Designing a nanobody against ribosomal protein L25

The binder covers a patch of strands and neighbouring loops on 50S ribosomal protein L25 from Micrococcaceae, a surface that mixes aromatic rings with acidic and basic side chains. Every structure here is modelled, and every effect on binding is computed rather than measured.

Target sequence: MSEIKITAEPRTDFGKGYARRIRAVGDIPAVIYGNGKEPKHVTLPGHETTLAVRNKDVVLVIEVDGEQFKTRVQDIQRHPIRPELQHIDLLFVD

Starting nanobody: QVQLVESGGGLVQPGRSLRLSCAASGYTGIFRLMAWYRQAPGKQRELVASIHIRGIPYYADSVKGRFTISRDNGKNTVYLQMNSLKPEDTAVYYCNVNDPSYWGQGTQVTVSS

The predicted pose of the binder on its target:
């Protein structure tokens, strides 16, 4: 099982249109949830993440605010016509 | 235009139950994560519970075992069943959805003798 480290930014701005602005610069909004932990909302780098998730069994090691979290990809929301990823649901793993 | 409308708040005695509902309108998709927050006077708003579209919940330690969050994806509605209510649960309860983020107006829950 491959592990890929992704440096993410925490999402502190949930205002109207923020997710659209993230995607406009080529990045991907995401949520990390499950395992009894409080959900974390992050921004993932678009190109790097798109390549990494081509392997659906990948373990993404998400670095945010100096901490690292192992995650698995649960769901990917894709644009119905364009190739870019719209949103990713990640599960916390131990 | 997305609107979140909470209902089910009220005044109850300790040990009783309330069920909160929040219906989202004006959105054509299904929200990935829906949540309940609360804010007591003089305190910061805190996450009470959340539930992912796949049905996996999260609960704050202060409500575990007493509160149950659920959702109806077909109606874009989230519920909070609050059992064994305590005076410490007194707060305005807010519905929240994410990606995109919207907030309801809040519903008052008061637990008092």
């Amino acid at each position: 099982m491959s592990e890929i480290k992704i440096t993410a930014e925490p999402r502190t701005d949930f205002g109207k249109g923020y997710a659209r602005r993230i995607r406009a610069v080529g990045d991907i909004p995401a949520v990390i949830y499950g395992n009894g932990k409080e959900p974390k909302h992050v921004t993932l780098p678009g190109h790097e993440t798109t390549l990494a998730v081509r392997n659906k069994d990948v373990v993404l090691v998400i670095e945010v605010d100096g901490e690292q979290f192992k995650t698995r990809v649960q769901d990917i929301q894709r644009h119905p016509i364009r190739p870019e990823l719209q949103h990713i649901d990640l599960l916390f793993v131990d | 235009q997305v609107q979140l409308v909470e209902s089910g708040g009220g005044l109850v005695q300790p040990g009783r139950s309330l069920r909160l509902s929040c219906a989202a309108s004006g959105y054509t998709g299904i929200f990935r994560l829906m949540a309940w927050y609360r804010q007591a006077p003089g305190k910061q708003r805190e996450l009470v519970a959340s539930i992912h579209i796949r049905g996996i919940p999260y609960y704050a330690d202060s409500v575990k075992g007493r509160f149950t969050i659920s959702r109806d994806n077909g109606k874009n509605t989230v519920y909070l069943q609050m059992n064994s209510l305590k005076p410490e649960d007194t707060a305005v309860y807010y519905c929240n959805v994410n990606d995109p983020s919207y907030w309801g107006q809040g519903t008052q829950v008061t637990v008092s003798s």

Residues are numbered sequentially along each chain, not by an antibody scheme. All mutations are in the binder. Each design is built from and compared with the working design, the best so far, which is initially the starting nanobody.

1. Binder Arg32 forms salt bridges with target Asp75 and Asp89 and touches Gln77. Binder Leu33 meets target Pro39, His52 hydrogen-bonds to target Tyr33 and Asp89, and Ile56 rests on that tyrosine. Is the p.Arg32His, p.Leu33Gln, p.His52Leu, p.Ile56Leu variant worse at binding than the working design? Result: Yes, it is predicted to be far worse. No reliable pose emerges, perhaps because the polar links to target Asp89 are removed.

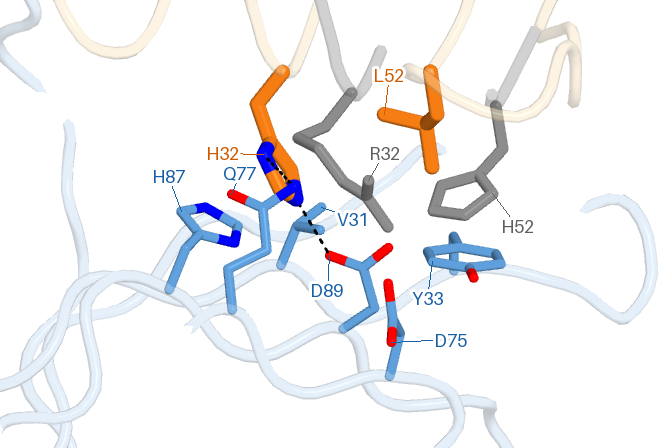
Close-up of p.Arg32His and p.His52Leu near target Tyr33, Asp75 and Asp89, with old side chains gray, new ones orange and target residues blue. These views use one predicted model apiece and draw its polar contacts as dashes; the description keeps to bonds found in a majority of the models.

2. Binder Tyr58 lies along target Gly36 to Pro39 and Ser101 against target Phe14, while Arg32 meets the target aspartates and Ile56 target Tyr33. Good or bad for binding: p.Arg32Pro, p.Ile56Leu, p.Tyr58Phe and p.Ser101Met? Result: Very bad, by prediction. The placement is uncertain. Proline cannot form arginine's salt bridges and may distort CDR1.

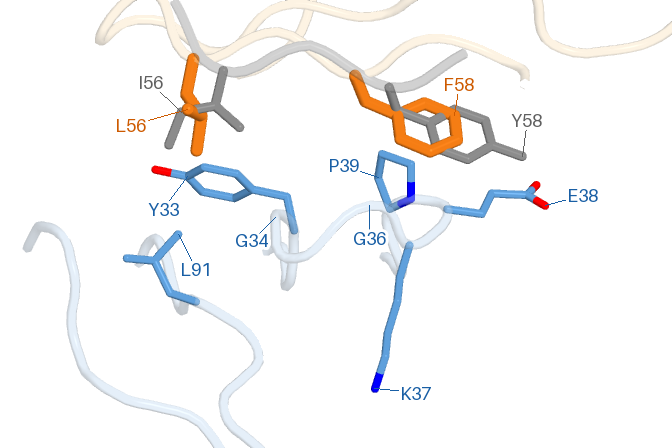
Close-up of p.Tyr58Phe and p.Ile56Leu near target Tyr33 and Gly36 to Pro39.

3. Binder Thr28 has no steady contact, Ser50 grazes target Pro39, Arg54 meets target Gln74 and Asp75, and Ser101 touches target Phe14. Do p.Thr28Ile, p.Ser50Thr, p.Arg54Asn and p.Ser101Asp hurt binding? Result: No, they are predicted to help, and this becomes the working design. Ile28 still has no steady contact, but Thr50 packs against target Pro39, and Asn54 trades arginine's contacts for packing and a hydrogen bond with target Tyr33. Binder Asp101 adds a backbone-to-backbone hydrogen bond with target Phe14, and the unchanged Asn98 now hydrogen-bonds to target His41. A closer fit probably outweighs the lost salt bridge, though no single mutation can take the credit.

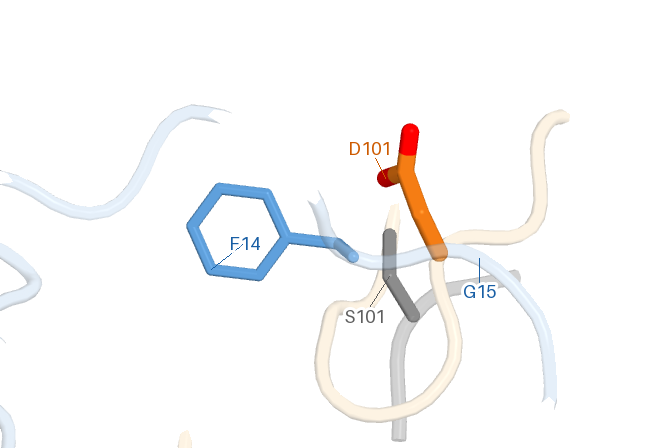
Close-up of p.Ser101Asp beside target Phe14 and Gly15.

4. Binder Thr50 touches target Pro39, His52 meets target Tyr33 and Asp89, Asp99 pairs with target Arg11, and Tyr102 has no steady partner. Do p.Thr50Ser, p.His52Ser, p.Asp99Asn and p.Tyr102Ser loosen the binder's hold? Result: Yes, the modelled hold is much weaker. No pose is trustworthy. Neutral asparagine cannot keep the salt bridge, and the serines probably fill less space.

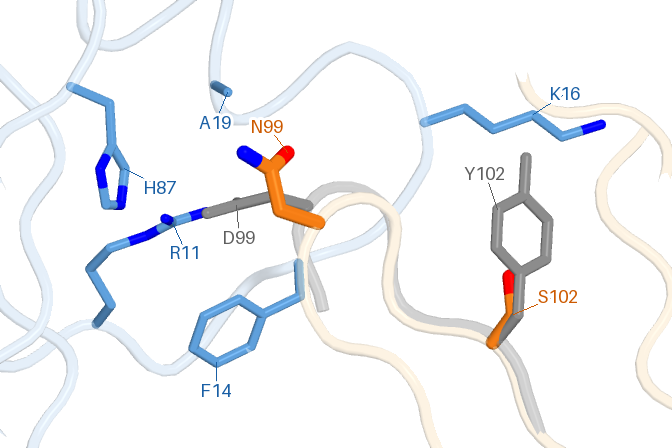
Close-up of p.Asp99Asn and p.Tyr102Ser near target Arg11 and Phe14, overlaid on the earlier design's pose.

5. Binder Arg32 and His52 both engage target Asp89. Do p.Arg32Gln and p.His52Phe leave binding intact? Result: No, predicted binding is severely impaired. The model finds no convincing arrangement. Glutamine lacks the charge and phenylalanine the hydrogen-bonding nitrogens, which plausibly leaves the aspartate poorly partnered.

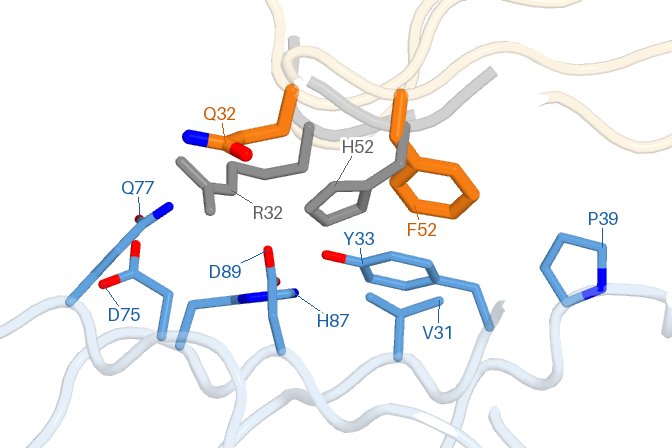
Close-up of p.Arg32Gln and p.His52Phe near target Tyr33, Asp75 and Asp89.

6. Binder Asn54 hydrogen-bonds to target Tyr33, and Asn98 to target His41 while also touching Phe14. Is the p.Asn54Gly, p.Asn98Val variant the worse binder? Result: Yes, far worse in the calculation. Gly54 loses steady contact, and Val98 keeps the packing without the hydrogen bond. Binder His52 gains a hydrogen bond to target Tyr33, but this apparently cannot replace the asparagines' polar links.

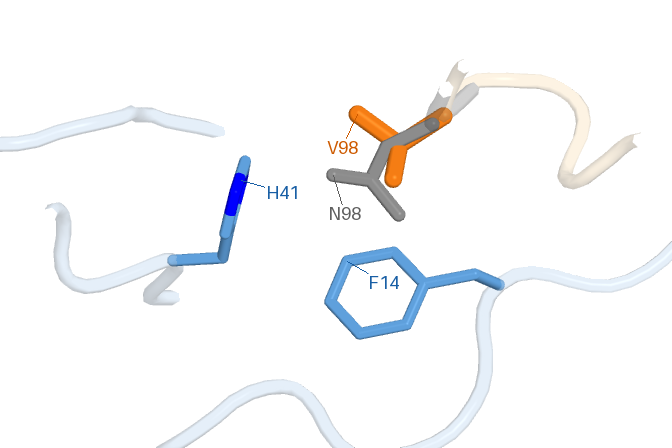
Close-up of p.Asn98Val with target Phe14 and His41.

7. Binder Thr50 sits against target Pro39, and Asp101 bonds to the backbone of target Phe14. Good or bad for binding: p.Thr50Ile and p.Asp101Lys? Result: Bad, with a large predicted loss. The pose is unresolved. Isoleucine may crowd the proline, or lysine may be unwelcome near a target loop carrying Arg11 and Lys16.

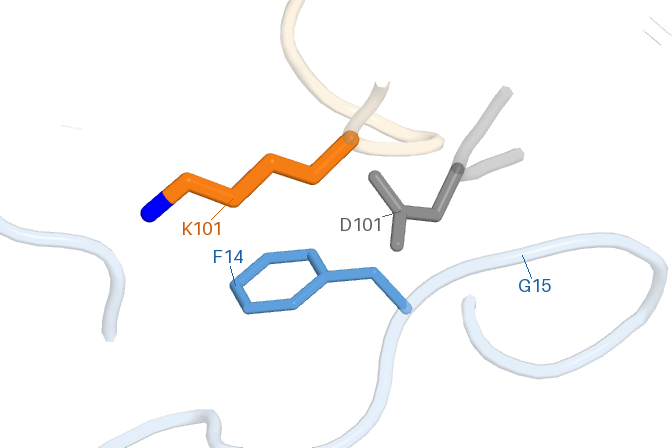
Close-up of p.Asp101Lys beside target Phe14 and Gly15.

8. Binder Arg32 and His52 share target Asp89, Asn98 bonds to target His41, and Asp99 pairs with target Arg11. Do p.Arg32Tyr, p.His52Trp, p.Asn98Phe and p.Asp99Leu hurt binding? Result: Yes, the computed penalty is large. No dependable complex emerges. Aromatic and oily side chains probably make poor substitutes opposite these charged and polar groups.

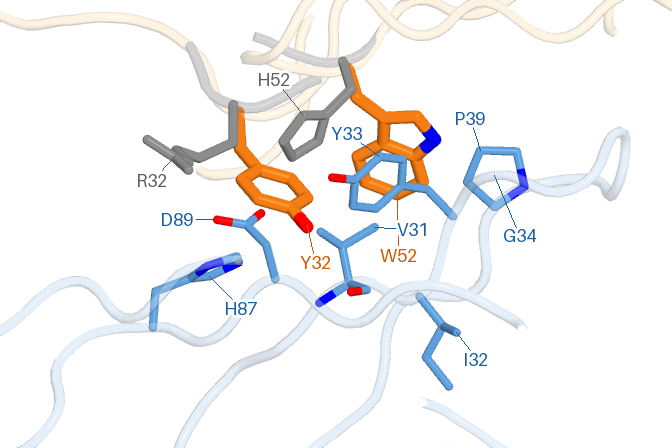
Close-up of p.His52Trp and p.Arg32Tyr near target Tyr33, His87 and Asp89, overlaid on the earlier design's pose.

9. Binder His52 lies against target Tyr33 and Asp89, and Asn98 against target Phe14 and His41. Do p.His52Trp and p.Asn98Trp reduce the binder's hold? Result: Yes, it is expected to fall sharply. The binder cannot be placed reliably, possibly because tryptophan is too bulky for one or both sites.

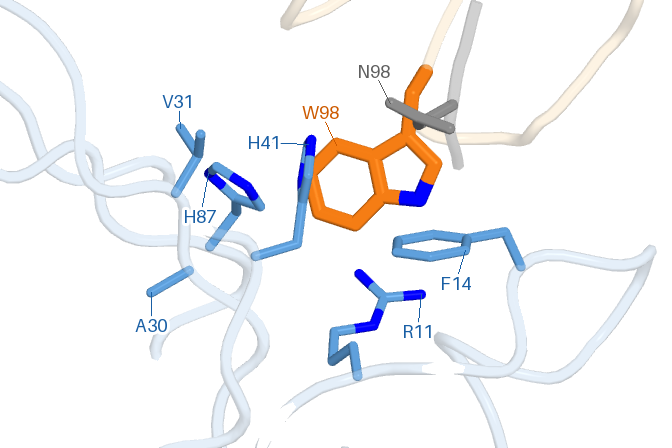
Close-up of p.Asn98Trp near target Phe14, His41 and His87, overlaid on the earlier design's pose.

10. Binder Thr50, Asn54, Asn98 and Asp101 engage target Pro39, Tyr33, His41 and Phe14, respectively. Do p.Thr50Ser, p.Asn54Lys, p.Asn98Ser and p.Asp101Asn leave binding intact? Result: No, predicted binding suffers greatly. Ser50 and Ser98 only graze their partners, Lys54 leaves target Tyr33 for a salt bridge with Asp75, and Asn101 keeps the backbone bond. The new charge pair seems not to repay the lost packing and hydrogen bonds.

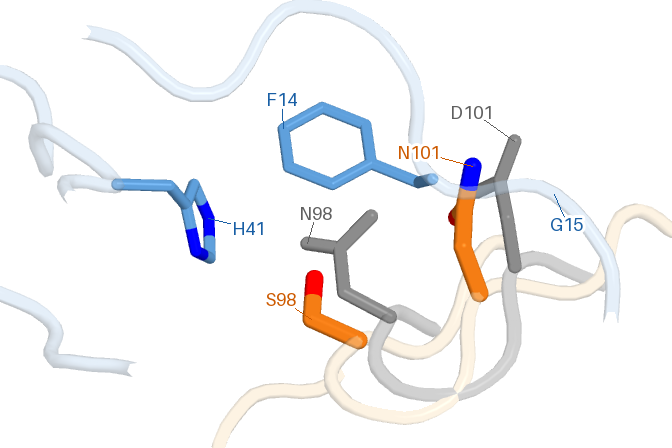
Close-up of p.Asp101Asn and p.Asn98Ser with target Phe14, Gly15 and His41.

11. Binder Arg32 pairs with the target aspartates, Asn54 and Asn98 bond to target Tyr33 and His41, and Pro100 touches target Lys16. Is the p.Arg32Phe, p.Asn54Leu, p.Asn98Gly, p.Pro100Leu variant worse at binding? Result: Yes, by a wide computed margin. Its position is uncertain. The replacements lack polar side chains, and exchanging proline and adding glycine may also loosen CDR3.

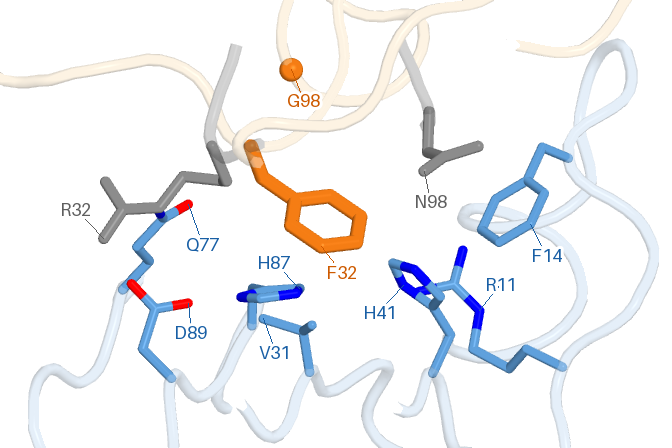
Close-up of p.Arg32Phe and p.Asn98Gly near target Phe14, His41 and Asp89.

12. Binder Leu33 touches target Pro39, Asn98 and Asp101 bond to target His41 and Phe14, and Tyr102 lacks a steady contact. Good or bad for binding: p.Leu33Phe, p.Asn98Gln, p.Asp101Ser and p.Tyr102Asp? Result: Very bad, according to the model. Phe33 spreads across target Val31, Tyr33, Pro39 and His41. However, Gln98 hydrogen-bonds to target His87 instead of His41, Ser101 merely brushes target Gly15, and Asp102 finds no steady partner. Binder His52 also stops packing on target Asp89. The lost grip on target Phe14 may outweigh any added packing.

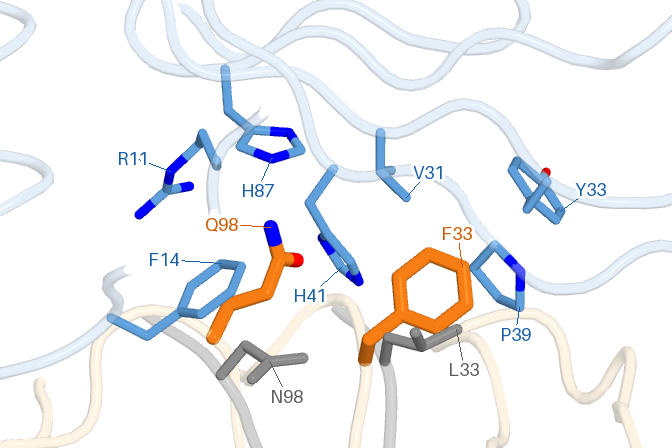
Close-up of p.Asn98Gln and p.Leu33Phe among target Val31, Tyr33, Pro39, His41 and His87.

13. Binder His52 bonds to target Asp89, and Tyr58 covers target Gly36 to Pro39. Do p.His52Tyr and p.Tyr58Met hurt binding? Result: Yes, the predicted damage is large. No credible pose appears. Tyrosine may be too long for position 52, and methionine offers the target loop no flat ring.

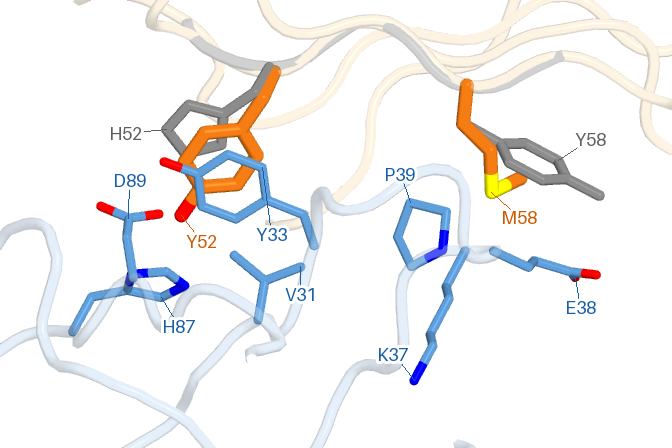
Close-up of p.His52Tyr and p.Tyr58Met near target Tyr33, Pro39 and Asp89, overlaid on the earlier design's pose.

14. Binder Leu33 meets target Pro39, Asn54 and Ile56 meet target Tyr33, and Asp99 pairs with target Arg11. Do p.Leu33Ile, p.Asn54Tyr, p.Ile56Ser and p.Asp99Asn weaken the hold? Result: Yes, the modelled hold drops steeply. The arrangement is uncertain. As in design 4, the charge facing target Arg11 disappears, though the other mutations could matter as much.

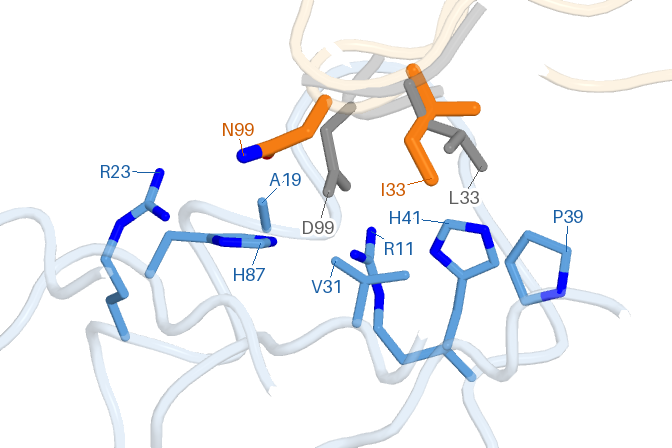
Close-up of p.Asp99Asn and p.Leu33Ile near target Arg11, Pro39 and His41.

15. Binder Tyr58 lines target Gly36 to Pro39, and Pro100 touches target Lys16. Do p.Tyr58Ser and p.Pro100Gly leave binding intact? Result: No, binding is predicted to be much poorer. The model settles on no reliable pose. Both mutations remove packing surface, and glycine probably makes CDR3 floppier.

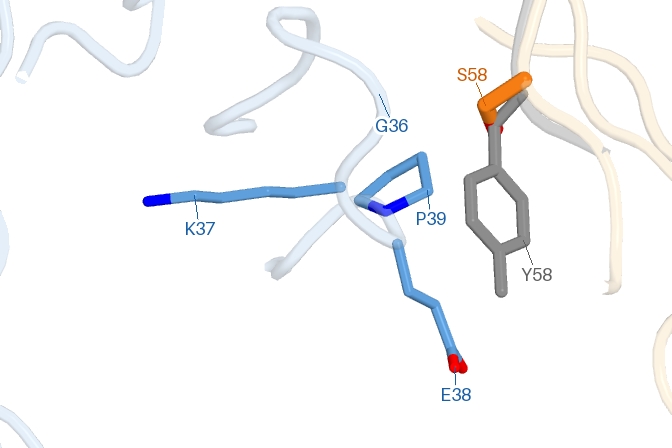
Close-up of p.Tyr58Ser beside target Gly36 to Pro39, overlaid on the earlier design's pose.

16. Binder Leu33 touches target Pro39, and Asp101 packs against target Phe14 and bonds to its backbone. Is the p.Leu33Phe, p.Asp101Asn variant worse at binding? Result: No, it is predicted to be better and becomes the working design. Phe33 reaches target Val31, Tyr33, Pro39 and His41, while Asn101 preserves the Phe14 contacts. Binder Arg32 gains a hydrogen bond to target His87 but loses its Asp75 salt bridge and Gln77 packing. Binder Asp99 now touches target Phe14, and His52 no longer packs on target Asp89. The ring plausibly fills this largely nonpolar patch better, but neither mutation is tested alone, and each also appears in a much poorer design (10 or 12).

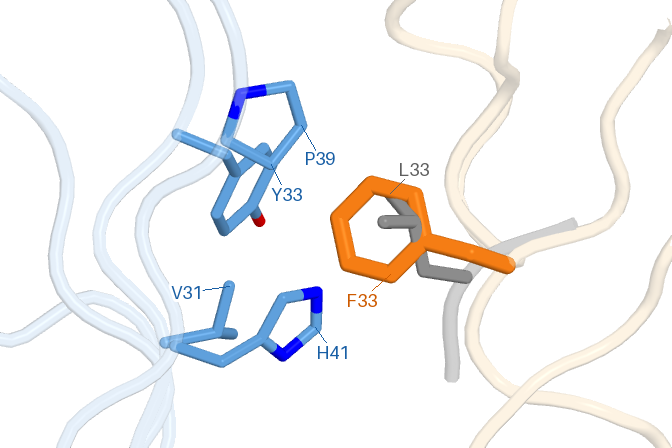
Close-up of p.Leu33Phe with target Val31, Tyr33, Pro39 and His41.

17. Binder Phe33 covers the patch around target Pro39, Asn54 and Ile56 meet target Tyr33, and Tyr58 follows target Gly36 to Pro39. Good or bad for binding: p.Phe33Val, p.Asn54Trp, p.Ile56Phe and p.Tyr58Arg? Result: Bad, and predicted to be severely so. The placement is doubtful. Valine may underfill the patch while the new rings crowd target Tyr33.

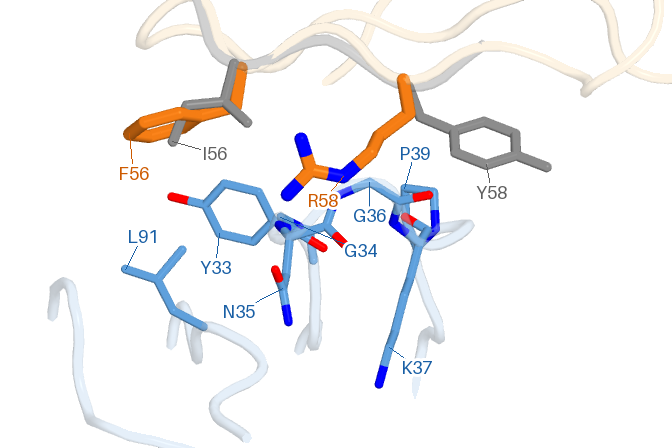
Close-up of p.Tyr58Arg and p.Ile56Phe near target Tyr33, Lys37 and Pro39, overlaid on the earlier design's pose.

18. Binder Ile56 rests on target Tyr33, and Asn101 bonds to the backbone of target Phe14. Do p.Ile56Val and p.Asn101Tyr hurt binding? Result: Yes, greatly, in the prediction. Both keep their packing partners, but Tyr101 loses the backbone bond. Binder Asp99 and Pro100 also come away from target Phe14 and Lys16, while Arg32 swaps its bond to target His87 for the earlier Asp75 and Gln77 contacts. The large ring may be displacing CDR3.

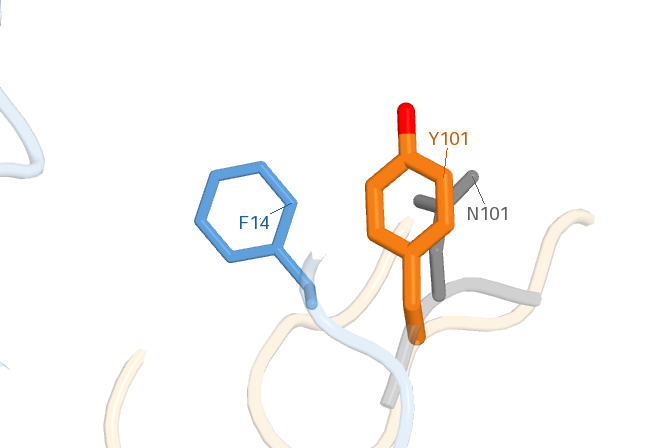
Close-up of p.Asn101Tyr with target Phe14.

19. Binder Thr50 and Tyr58 meet the target loop around Pro39, Ile56 touches target Tyr33, and Pro100 target Lys16. Do p.Thr50Ser, p.Ile56Gln, p.Tyr58Arg and p.Pro100Ala reduce the hold? Result: Yes, the expected hold is far weaker. No secure pose is found, perhaps because nonpolar packing is thinned in several places at once.

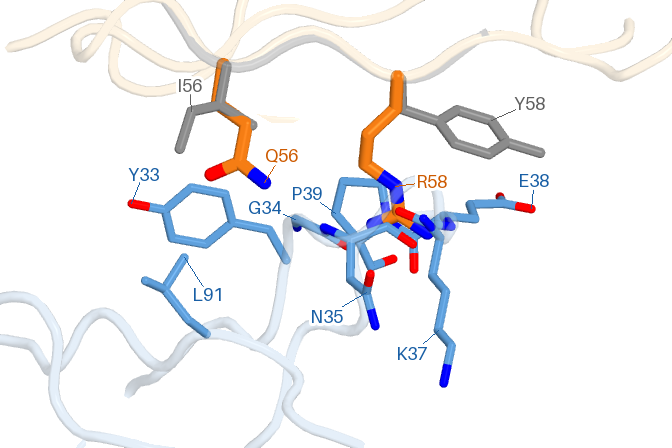
Close-up of p.Tyr58Arg and p.Ile56Gln near target Tyr33, Lys37 and Pro39, overlaid on the earlier design's pose.

The best overall is design 16, which carries p.Thr28Ile, p.Leu33Phe, p.Ser50Thr, p.Arg54Asn and p.Ser101Asn relative to the start. Its interface is modelled with confidence, and its predicted binding is far better than the starting nanobody's.

Final nanobody: QVQLVESGGGLVQPGRSLRLSCAASGYIGIFRFMAWYRQAPGKQRELVATIHINGIPYYADSVKGRFTISRDNGKNTVYLQMNSLKPEDTAVYYCNVNDPNYWGQGTQVTVSS

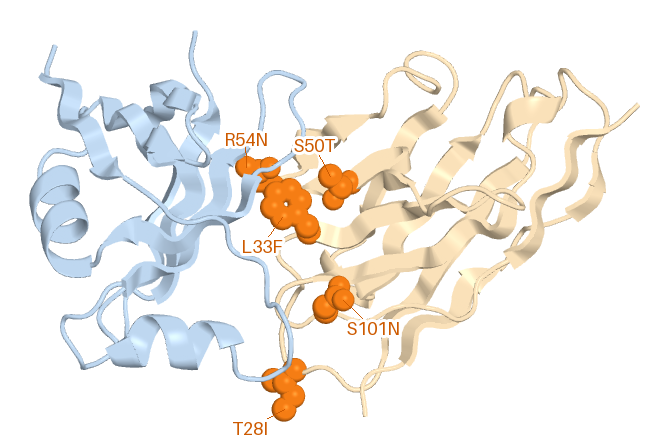
The whole final complex, with the target pale blue, the binder pale orange and side chains that differ from the start as orange spheres.

What does this target want from a binder? The predictions favor close packing around target Tyr33 and Pro39, supplied by the binder's aromatic Phe33 and Tyr58, compact Thr50 and aliphatic Ile56, with framework Leu47 against target Glu38. They also favor well-matched polar partners. Binder Arg32 and His52 engage target Asp89, with the arginine also bonding to target Gln77 and His87, and acidic Asp99 pairs with target Arg11. Short amides at binder positions 54 and 98 hydrogen-bond to target Tyr33 and His41. Binder Pro100 rests on target Lys16, and asparagine or aspartate at 101 accompanies the backbone bond to target Phe14.

The predictions disfavor removing the charges at binder positions 32 and 99, putting larger rings at 52, 54, 98 or 101, and giving up Tyr58 or Pro100. A salt bridge to target Asp75 appears dispensable. Because every design changes several residues together, these preferences are inferences from combinations.